# A nanobody against a DUF427 domain-containing protein

The site on this DUF427 domain-containing protein mixes leucines, prolines and aromatic rings with aspartates, glutamates and a few arginines. A binder has to cover the nonpolar surface while giving the nearby charges either a partner or access to water. All structures here were computed, so every effect on binding is a prediction and not a measurement.

Target sequence: MAQQQCLDKDIKIRPAEGRVHVFFDDAEIISSTRALELDEEGCPLRLYIPLEDIRPDLLLDSDTKTTCPYKGEANYFNLRSATATAEDAAWYYPEPCPLVEDIRHHVAFYGDRVRFERSEI

Starting nanobody: QVQLQESGGGLVQAGGSLRLSCKASGIILSKLYNTWYRQAPGKERELVALILSESLILTVDSVKGRFTISRDNVQNTVYLEMNNLKPEDTAVYYCNAQGRKSPESYWGQGTQVTVSS

Computed backbone of the complex, before any changes:
Amino acid sequence: MAQQQCLDKDIKIRPAEGRVHVFFDDAEIISSTRALELDEEGCPLRLYIPLEDIRPDLLLDSDTKTTCPYKGEANYFNLRSATATAEDAAWYYPEPCPLVEDIRHHVAFYGDRVRFERSEI
Amino acid sequence: QVQLQESGGGLVQAGGSLRLSCKASGIILSKLYNTWYRQAPGKERELVALILSESLILTVDSVKGRFTISRDNVQNTVYLEMNNLKPEDTAVYYCNAQGRKSPESYWGQGTQVTVSS
């Protein structure tokens, strides 16, 4: 049984303005108006996309797990398009720490594996 | 041969309840992602609820607190319990099983749910 602790940290979560577009393999795979920005001290700004805005066929199970003392245990997905697969390109927290409860059922992506664009609604 | 067969739809008054079933043959639902979608006339098919894993079970905001997705692994059947139904829930409901590590995808033929006011 993995031991999980939830320590405090200055983490701010807010709605991302506008529409977030996510591109993989030069194709738009996600378009969401409900993305969250997670701003964690000492870390790059991360976009978290609601799982309900992501087609399940893009997400392959990965056996990779990591643990964050402030956010909890992360599970990973490999990202799949028709012609490409990126291993461990995305992650989520099935049981996020209380400090970051709002990212429950949201998925984040590495910025070197996908390209983000924003547009006005 | 793989088949997903939905049942349990019908006509119900607003505030009522229905339980949809999706029985699978030729595949084992617990080895796949399980999803309910719905499509109202003239609208795009939209996600309603999904089971990605035992620890990642989700219903969309518009039905949160009213609908519950579950699976019986012995019967190889996924369910959608729908409570406090509203006219805007009227749609054809589809079950889908999606490969966890492969591109396989299976769809049922759909079951009509009609909620009268």
């Amino acid at each position: 049984m993995a031991q999980q602790q939830c320590l405090d940290k200055d983490i701010k979560i807010r709605p991302a303005e506008g529409r977030v577009h996510v591109f993989f393999d030069d194709a738009e795979i996600i378009s969401s108006t409900r993305a969250l920005e997670l701003d964690e001290e000492g870390c790059p700004l991360r976009l978290y996309i609601p799982l309900e805005d992501i087609r399940p066929d893009l997400l392959l199970d990965s056996d990779t797990k990591t643990t964050c003392p402030y956010k909890g245990e992360a599970n990973y997905f490999n990202l799949r398009s028709a012609t490409a697969t990126a291993e461990d390109a995305a992650w989520y927290y099935p049981e996020p720490c209380p400090l970051v409860e709002d990212i429950r059922h949201h998925v984040a992506f590495y910025g070197d594996r996908v390209r983000f664009e924003r547009s006005e609604i | 041969q793989v088949q997903l067969q939905e049942s349990g739809g019908g006509l119900v008054q607003a505030g009522g309840s229905l339980r949809l079933s999706c029985k699978a043959s030729g595949i084992i639902l617990s080895k796949l992602y399980n999803t309910w979608y719905r499509q109202a006339p003239g609208k795009e098919r939209e996600l309603v609820a999904l089971i990605l894993s035992e620890s990642l079970i989700l219903t969309v905001d518009s039905v949160k607190g009213r609908f519950t997705i579950s699976r019986d692994n012995v019967q190889n059947t996924v369910y959608l319990e729908m409570n406090n139904l509203k006219p805007e829930d009227t749609a054809v409901y589809y079950c889908n099983a999606q490969g966890r590590k492969s591109p396989e995808s299976y769809w049922g033929q759909g079951t009509q749910v009609t909620v009268s006011s």

Numbering is sequential along each chain and follows no antibody scheme.

In the starting model, the binder's CDR2 leucines gathered around target Leu51, while Tyr33 of CDR1 and Arg100 and Lys101 of CDR3 converged on target Asp61. Each mutant was made from the best design so far and compared with it.

## CDR1, CDR2 and the surface beneath them

L50K, in CDR2, gave a large predicted loss. Binder Leu50 had only grazed target Leu51, yet with lysine the nanobody had no reliable placement. A charge beside that nonpolar patch may have been too costly to strip of water.

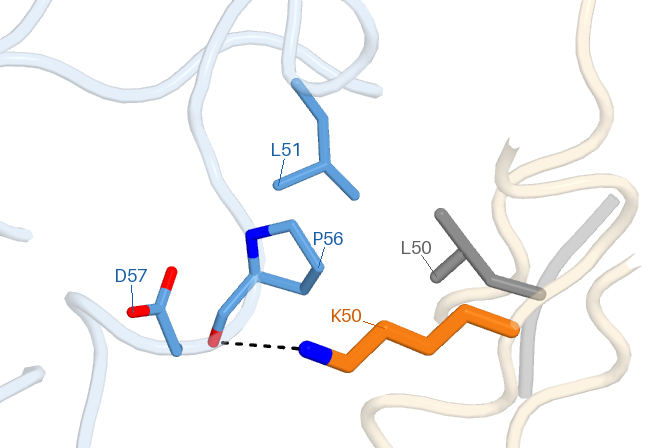
L50K near target Leu51, Pro56 and Asp57, with the old side chain in gray, the new one in orange and target residues in blue. Dashes in these pictures mark polar contacts in a single prediction; some don't hold up in repeat predictions, and the text doesn't count them.

Y33M, in CDR1, was far inferior by the score. Binder Tyr33 had hydrogen-bonded to the backbone of target Leu59 and Asp61, and had also rested against Asp61 and made a further hydrogen bond to it. Methionine has neither ring nor hydroxyl, which probably explains why no convincing complex emerged.

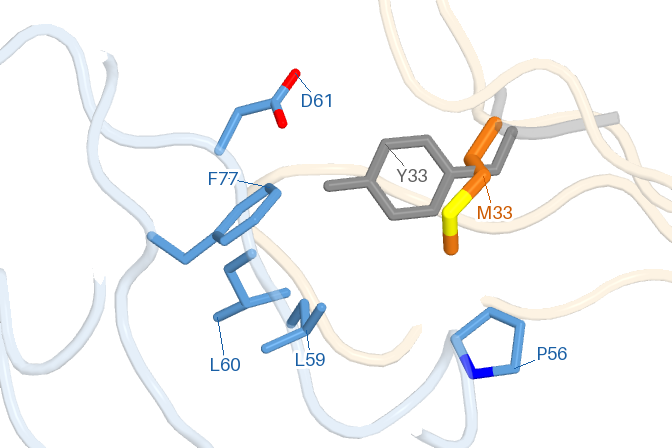
Y33M beside target Leu59, Leu60 and Asp61.

L52Y+L58Y also produced a large predicted loss. Both CDR2 leucines had touched target Leu51, and binder Leu58 had also reached target Glu52 and His105. The mutant's position was uncertain. Two aromatic rings may have crowded the patch, but the effect could not be assigned to either.

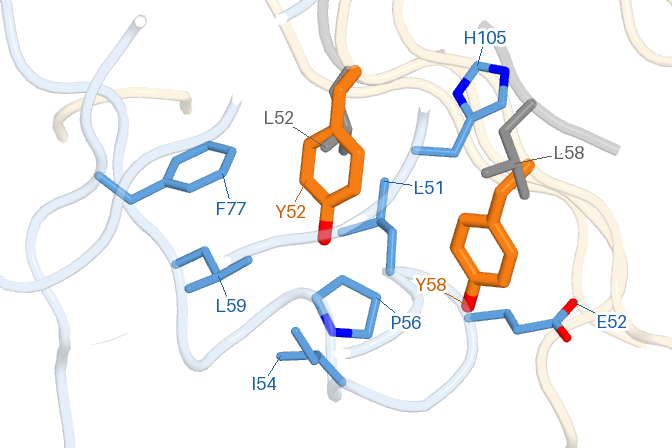
L52Y+L58Y around target Leu51, Glu52, Phe77 and His105.

S55K, in CDR2, gave a predicted gain. Serine had only brushed target Pro94, whereas lysine lay against target Glu95 and formed a salt bridge with it. A long, positive side chain apparently reached an acid that serine could not. This mutant became the best design so far.

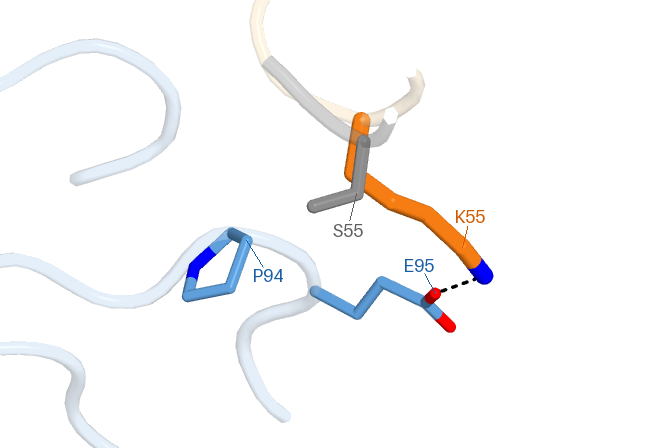
S55K next to target Pro94 and Glu95.

L56Q was far inferior to the S55K design by the score. Leu56 of CDR2 had nestled against target Leu51, Tyr92 and His105, and glutamine left no dependable model of the complex. Although similar in size, glutamine ends in an amide that needs hydrogen bonds, likely a poor match for this largely nonpolar surface.

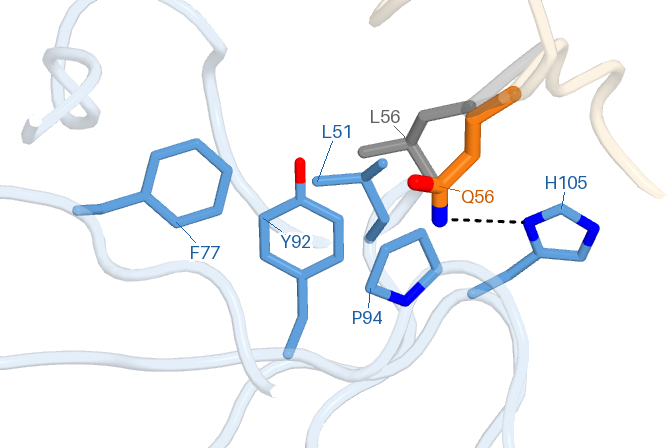
L56Q among target Leu51, Phe77, Tyr92 and His105.

L56S+S102R brought a large predicted loss. It removed the same leucine and replaced Ser102 of CDR3, whose backbone had hydrogen-bonded to target Arg80. No clear binding mode remained. Losing the leucine might have sufficed, given L56Q, although repulsion between the two arginines was also possible.

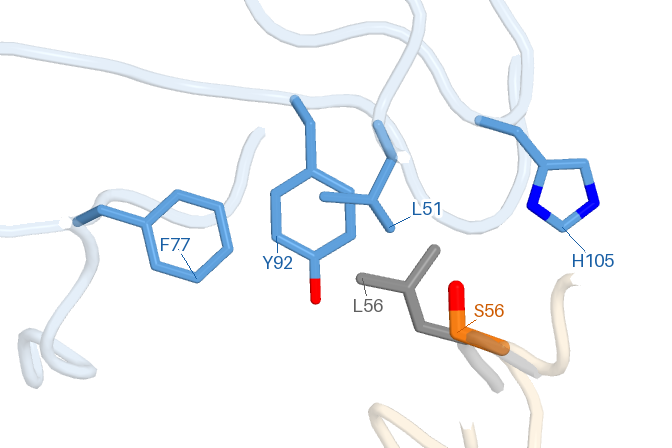
L56S facing target Leu51, Phe77, Tyr92 and His105.

T35V+L58Q was inferior by the score. In CDR1, Val35 settled against target Pro56, which threonine had hardly reached. In CDR2, Gln58 kept the leucine's contacts with target Leu51 and His105, and binder Leu50 moved into contact with target Leu51. These contacts did not explain the loss; a polar amide against Leu51 was one possible cost.

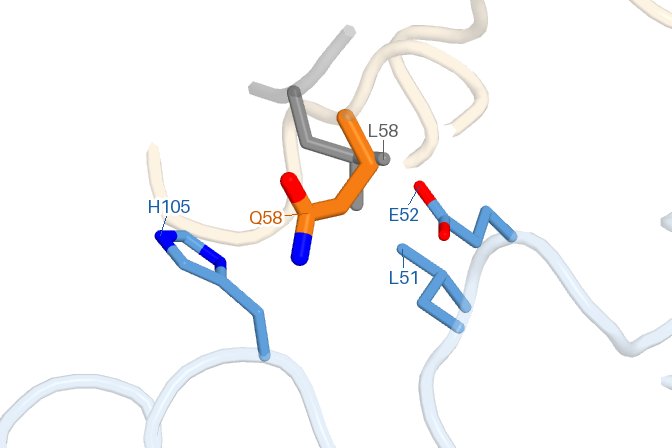
L58Q beside target Leu51, Glu52 and His105.

## Around target Asp61 and Arg80

A large predicted loss followed Y33V+K101I. Valine could not make the side-chain hydrogen bonds of binder Tyr33. In CDR3, Lys101 had leaned on target Asp61 and formed a salt bridge with Asp63, a pairing unavailable to isoleucine. Either change could have accounted for the lack of a trustworthy pose.

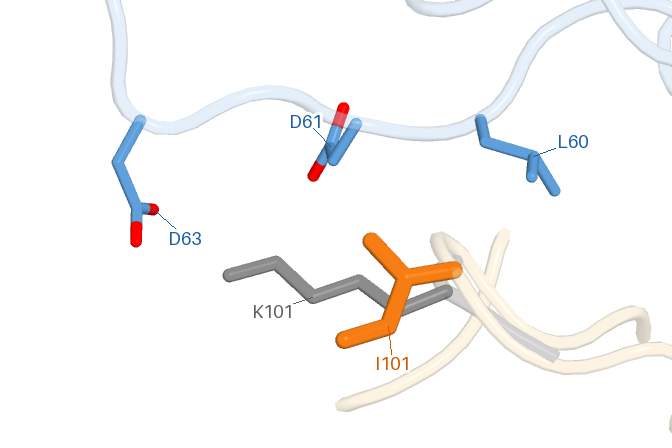
K101I laid onto the earlier design's pose, near target Leu60, Asp61 and Asp63.

R100N, in CDR3, was far inferior by the score. Arg100 had held target Asp61 through packing, a salt bridge and a hydrogen bond between the two backbones. Asparagine could in principle keep the backbone bond, yet the mutant could not be placed reliably, suggesting that arginine's reach and charge mattered.

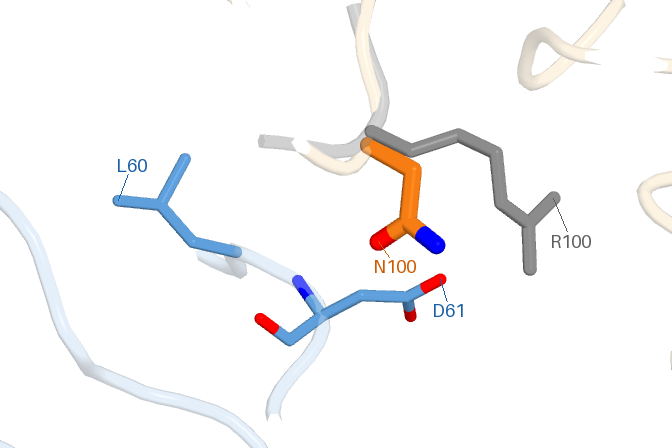
R100N laid onto the earlier design's pose, beside target Leu60 and Asp61.

S102H resulted in a predicted loss. The hydrogen bond from this CDR3 residue's backbone to target Arg80 disappeared, and histidine found no lasting contact of its own. The bulkier side chain may have shifted the loop.

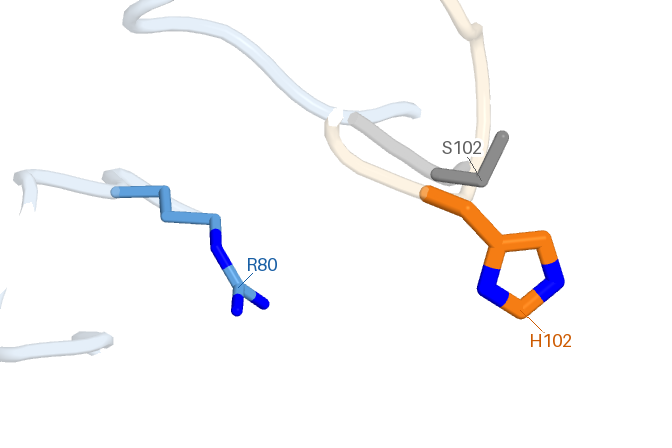
S102H near target Arg80.

With Y33L, the predicted loss was large. Leucine offered nonpolar bulk but could not replace the CDR1 tyrosine's hydrogen bonds to target Asp61 and the Leu59 backbone. The complex was poorly defined, so hydrophobicity alone seemed insufficient here.

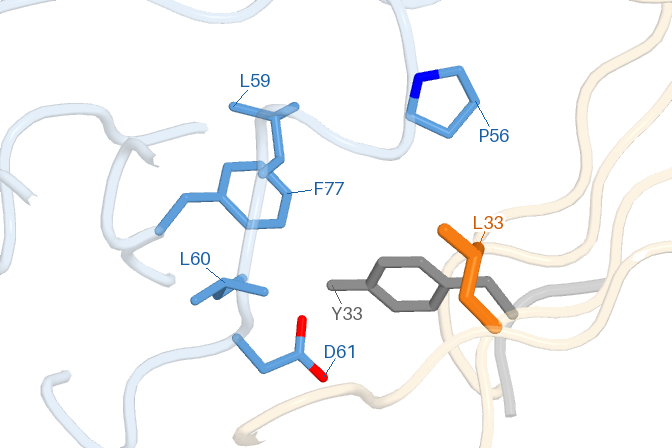
Y33L beside target Leu59, Asp61 and Phe77.

Y33Q was likewise far inferior by the score. Glutamine can form hydrogen bonds, but it gave no credible pose in which to take over those of the tyrosine. Together with methionine and leucine, it suggested that target Leu59 and Asp61 were best met by a hydroxyl held out on a rigid ring.

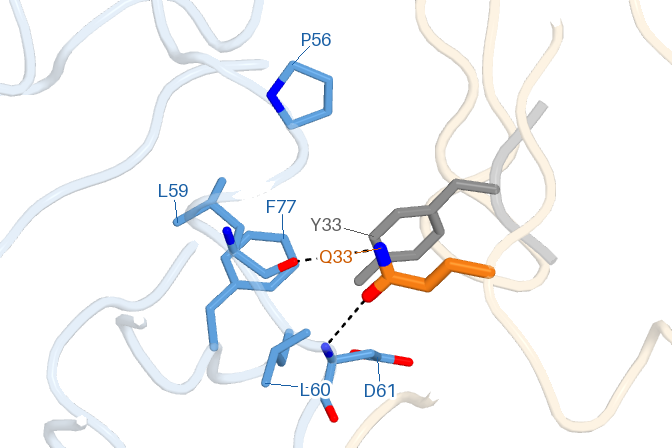
Y33Q facing target Leu59, Leu60 and Asp61.

## Around target Leu51 and His105

L58I, in CDR2, led to a predicted loss. Isoleucine kept the contacts with target Leu51 and His105 and added one with Glu52, so the contacts offered no explanation. Branching next to the backbone may have fitted less comfortably.

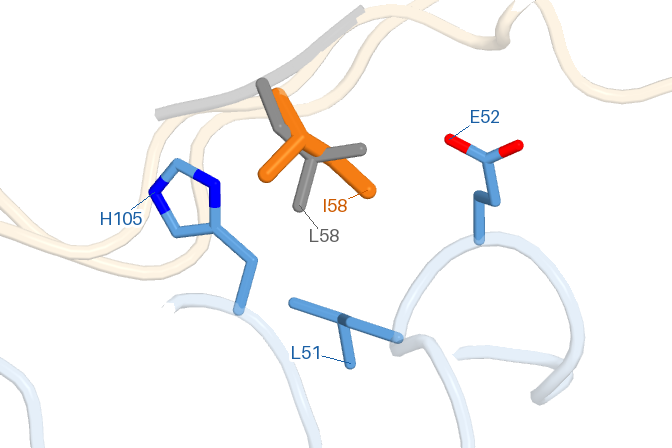
L58I against target Leu51, Glu52 and His105.

By the score, Y33G+L50P was far inferior. Glycine removed the CDR1 side chain that had bonded to target Leu59 and Asp61, while proline replaced a CDR2 leucine at the fringe of target Leu51. No pose was well supported. Both residues can disturb a strand, though the single changes at binder position 33 suggested that losing tyrosine was enough.

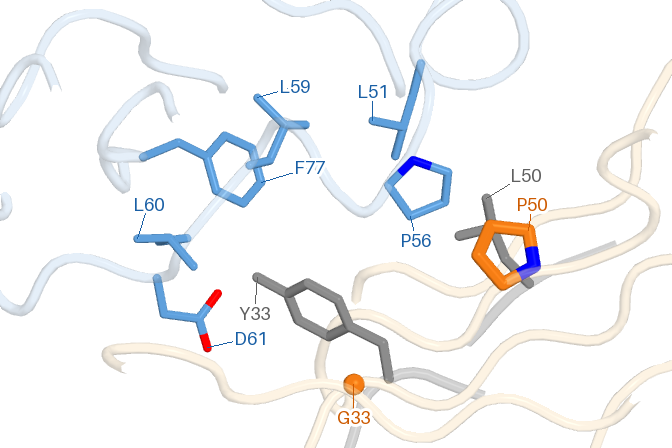
Y33G+L50P near target Leu51, Pro56, Leu59 and Asp61.

L58K caused a large predicted loss. Where leucine had lain against target Leu51 and His105, lysine yielded no settled arrangement, despite the nearby target Glu52. The cost of partly burying a long, charged side chain may have outweighed any attraction to that acid.

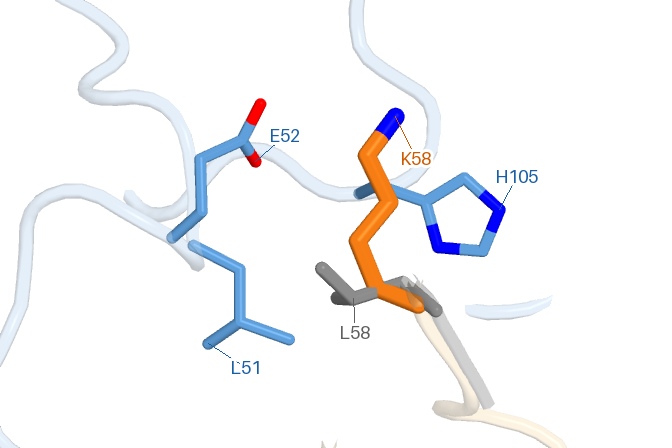
L58K near target Leu51, Glu52 and His105.

I57V, in CDR2, was inferior by the score. Both side chains only skimmed target His105, but the neighboring binder Leu58 lost its contact with that histidine. The effect was probably indirect, with isoleucine helping to position this stretch of CDR2.

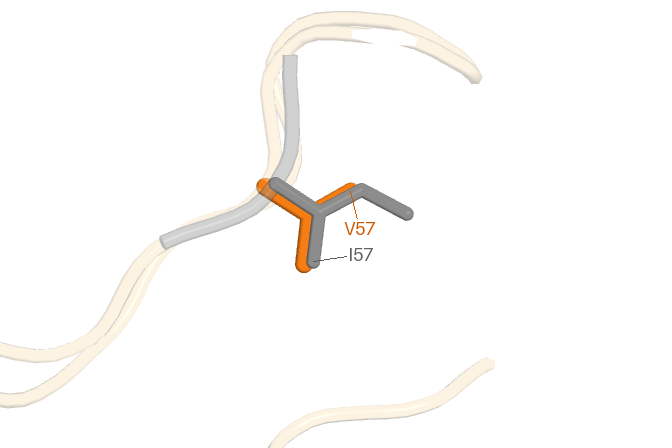
I57V, with no target residue close enough to be drawn.

## The target's short helix and nearby loops

Q98L+P103D, both in CDR3, gave a large predicted gain. Gln98 had contacted target Asp57, and leucine kept that contact while extending onto Pro56 in the same helix. Binder Pro103 had scarcely met target Arg80, whereas aspartate formed a salt bridge with it. Nonpolar packing and charge pairing were both plausible contributors, but neither change was tested alone. Both joined S55K in the best design so far.

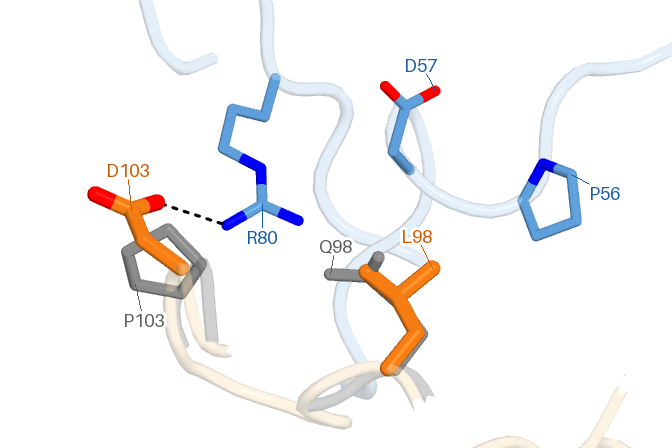
Q98L+P103D with target Pro56, Asp57 and Arg80.

L58A, in CDR2, was superior to that design by the score and was kept. Alanine stayed against target Leu51 and exchanged His105 for Glu52. New packing appeared between binder Tyr33 and target Leu59, binder Leu50 and target Leu51, and binder Leu56 and target His105. In the framework, Val60 lost contact with target Glu52, and the binder's own Asp61 lost a salt bridge to target Arg34 and a backbone hydrogen bond to target Glu52.

A smaller side chain may have let the neighboring residues settle closer. That would fit the losses in mutants carrying isoleucine, lysine, glutamine or tyrosine here, although those were made in earlier backgrounds and the latter two had a second change.

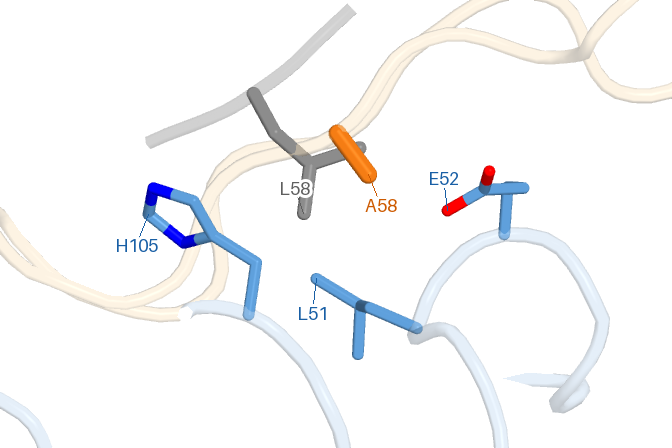
L58A beside target Leu51, Glu52 and His105.

## The whole interface

The best design overall carried S55K+L58A+Q98L+P103D. It was far superior to the start by the score, and its interface was modeled with confidence.

Final nanobody: QVQLQESGGGLVQAGGSLRLSCKASGIILSKLYNTWYRQAPGKERELVALILSEKLIATVDSVKGRFTISRDNVQNTVYLEMNNLKPEDTAVYYCNALGRKSDESYWGQGTQVTVSS

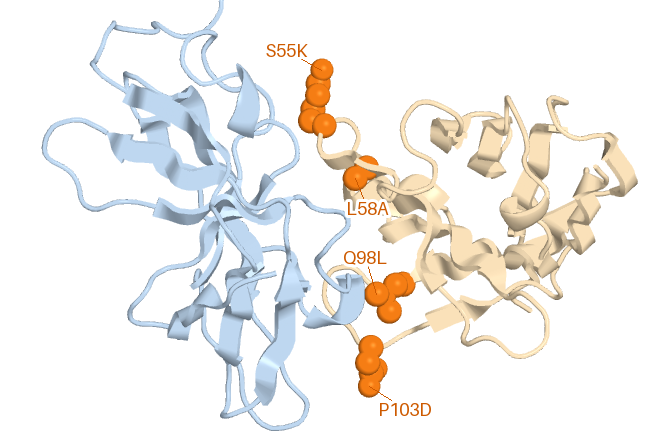
The final complex, with the target in pale blue, the binder in pale orange and side chains that differ from the start as orange spheres.

The predictions favored a binder with two anchors. The polar one centered on target Asp61, with tyrosine at binder position 33, arginine at 100 and probably lysine at 101, which also paired with target Asp63. The nonpolar one centered on target Leu51, covered by binder leucines at 50, 52 and 56, with Leu56 also meeting target Phe77, Tyr92 and His105. Beside these leucines, isoleucine was preferred at 57 and a small alanine at 58.

At the edges, the predictions favored lysine at binder position 55, serine at 102, and Leu98 together with Asp103. The added salt bridges were less certain than these preferences: in the final model, Lys55 only packed against target Pro94 and Glu95, and Asp103 showed no steady contact.

The predictions argued against replacing binder Tyr33 or Arg100, making position 56 polar, placing lysine at 50 or 58 beside target Leu51, and adding bulk at 58 or 102.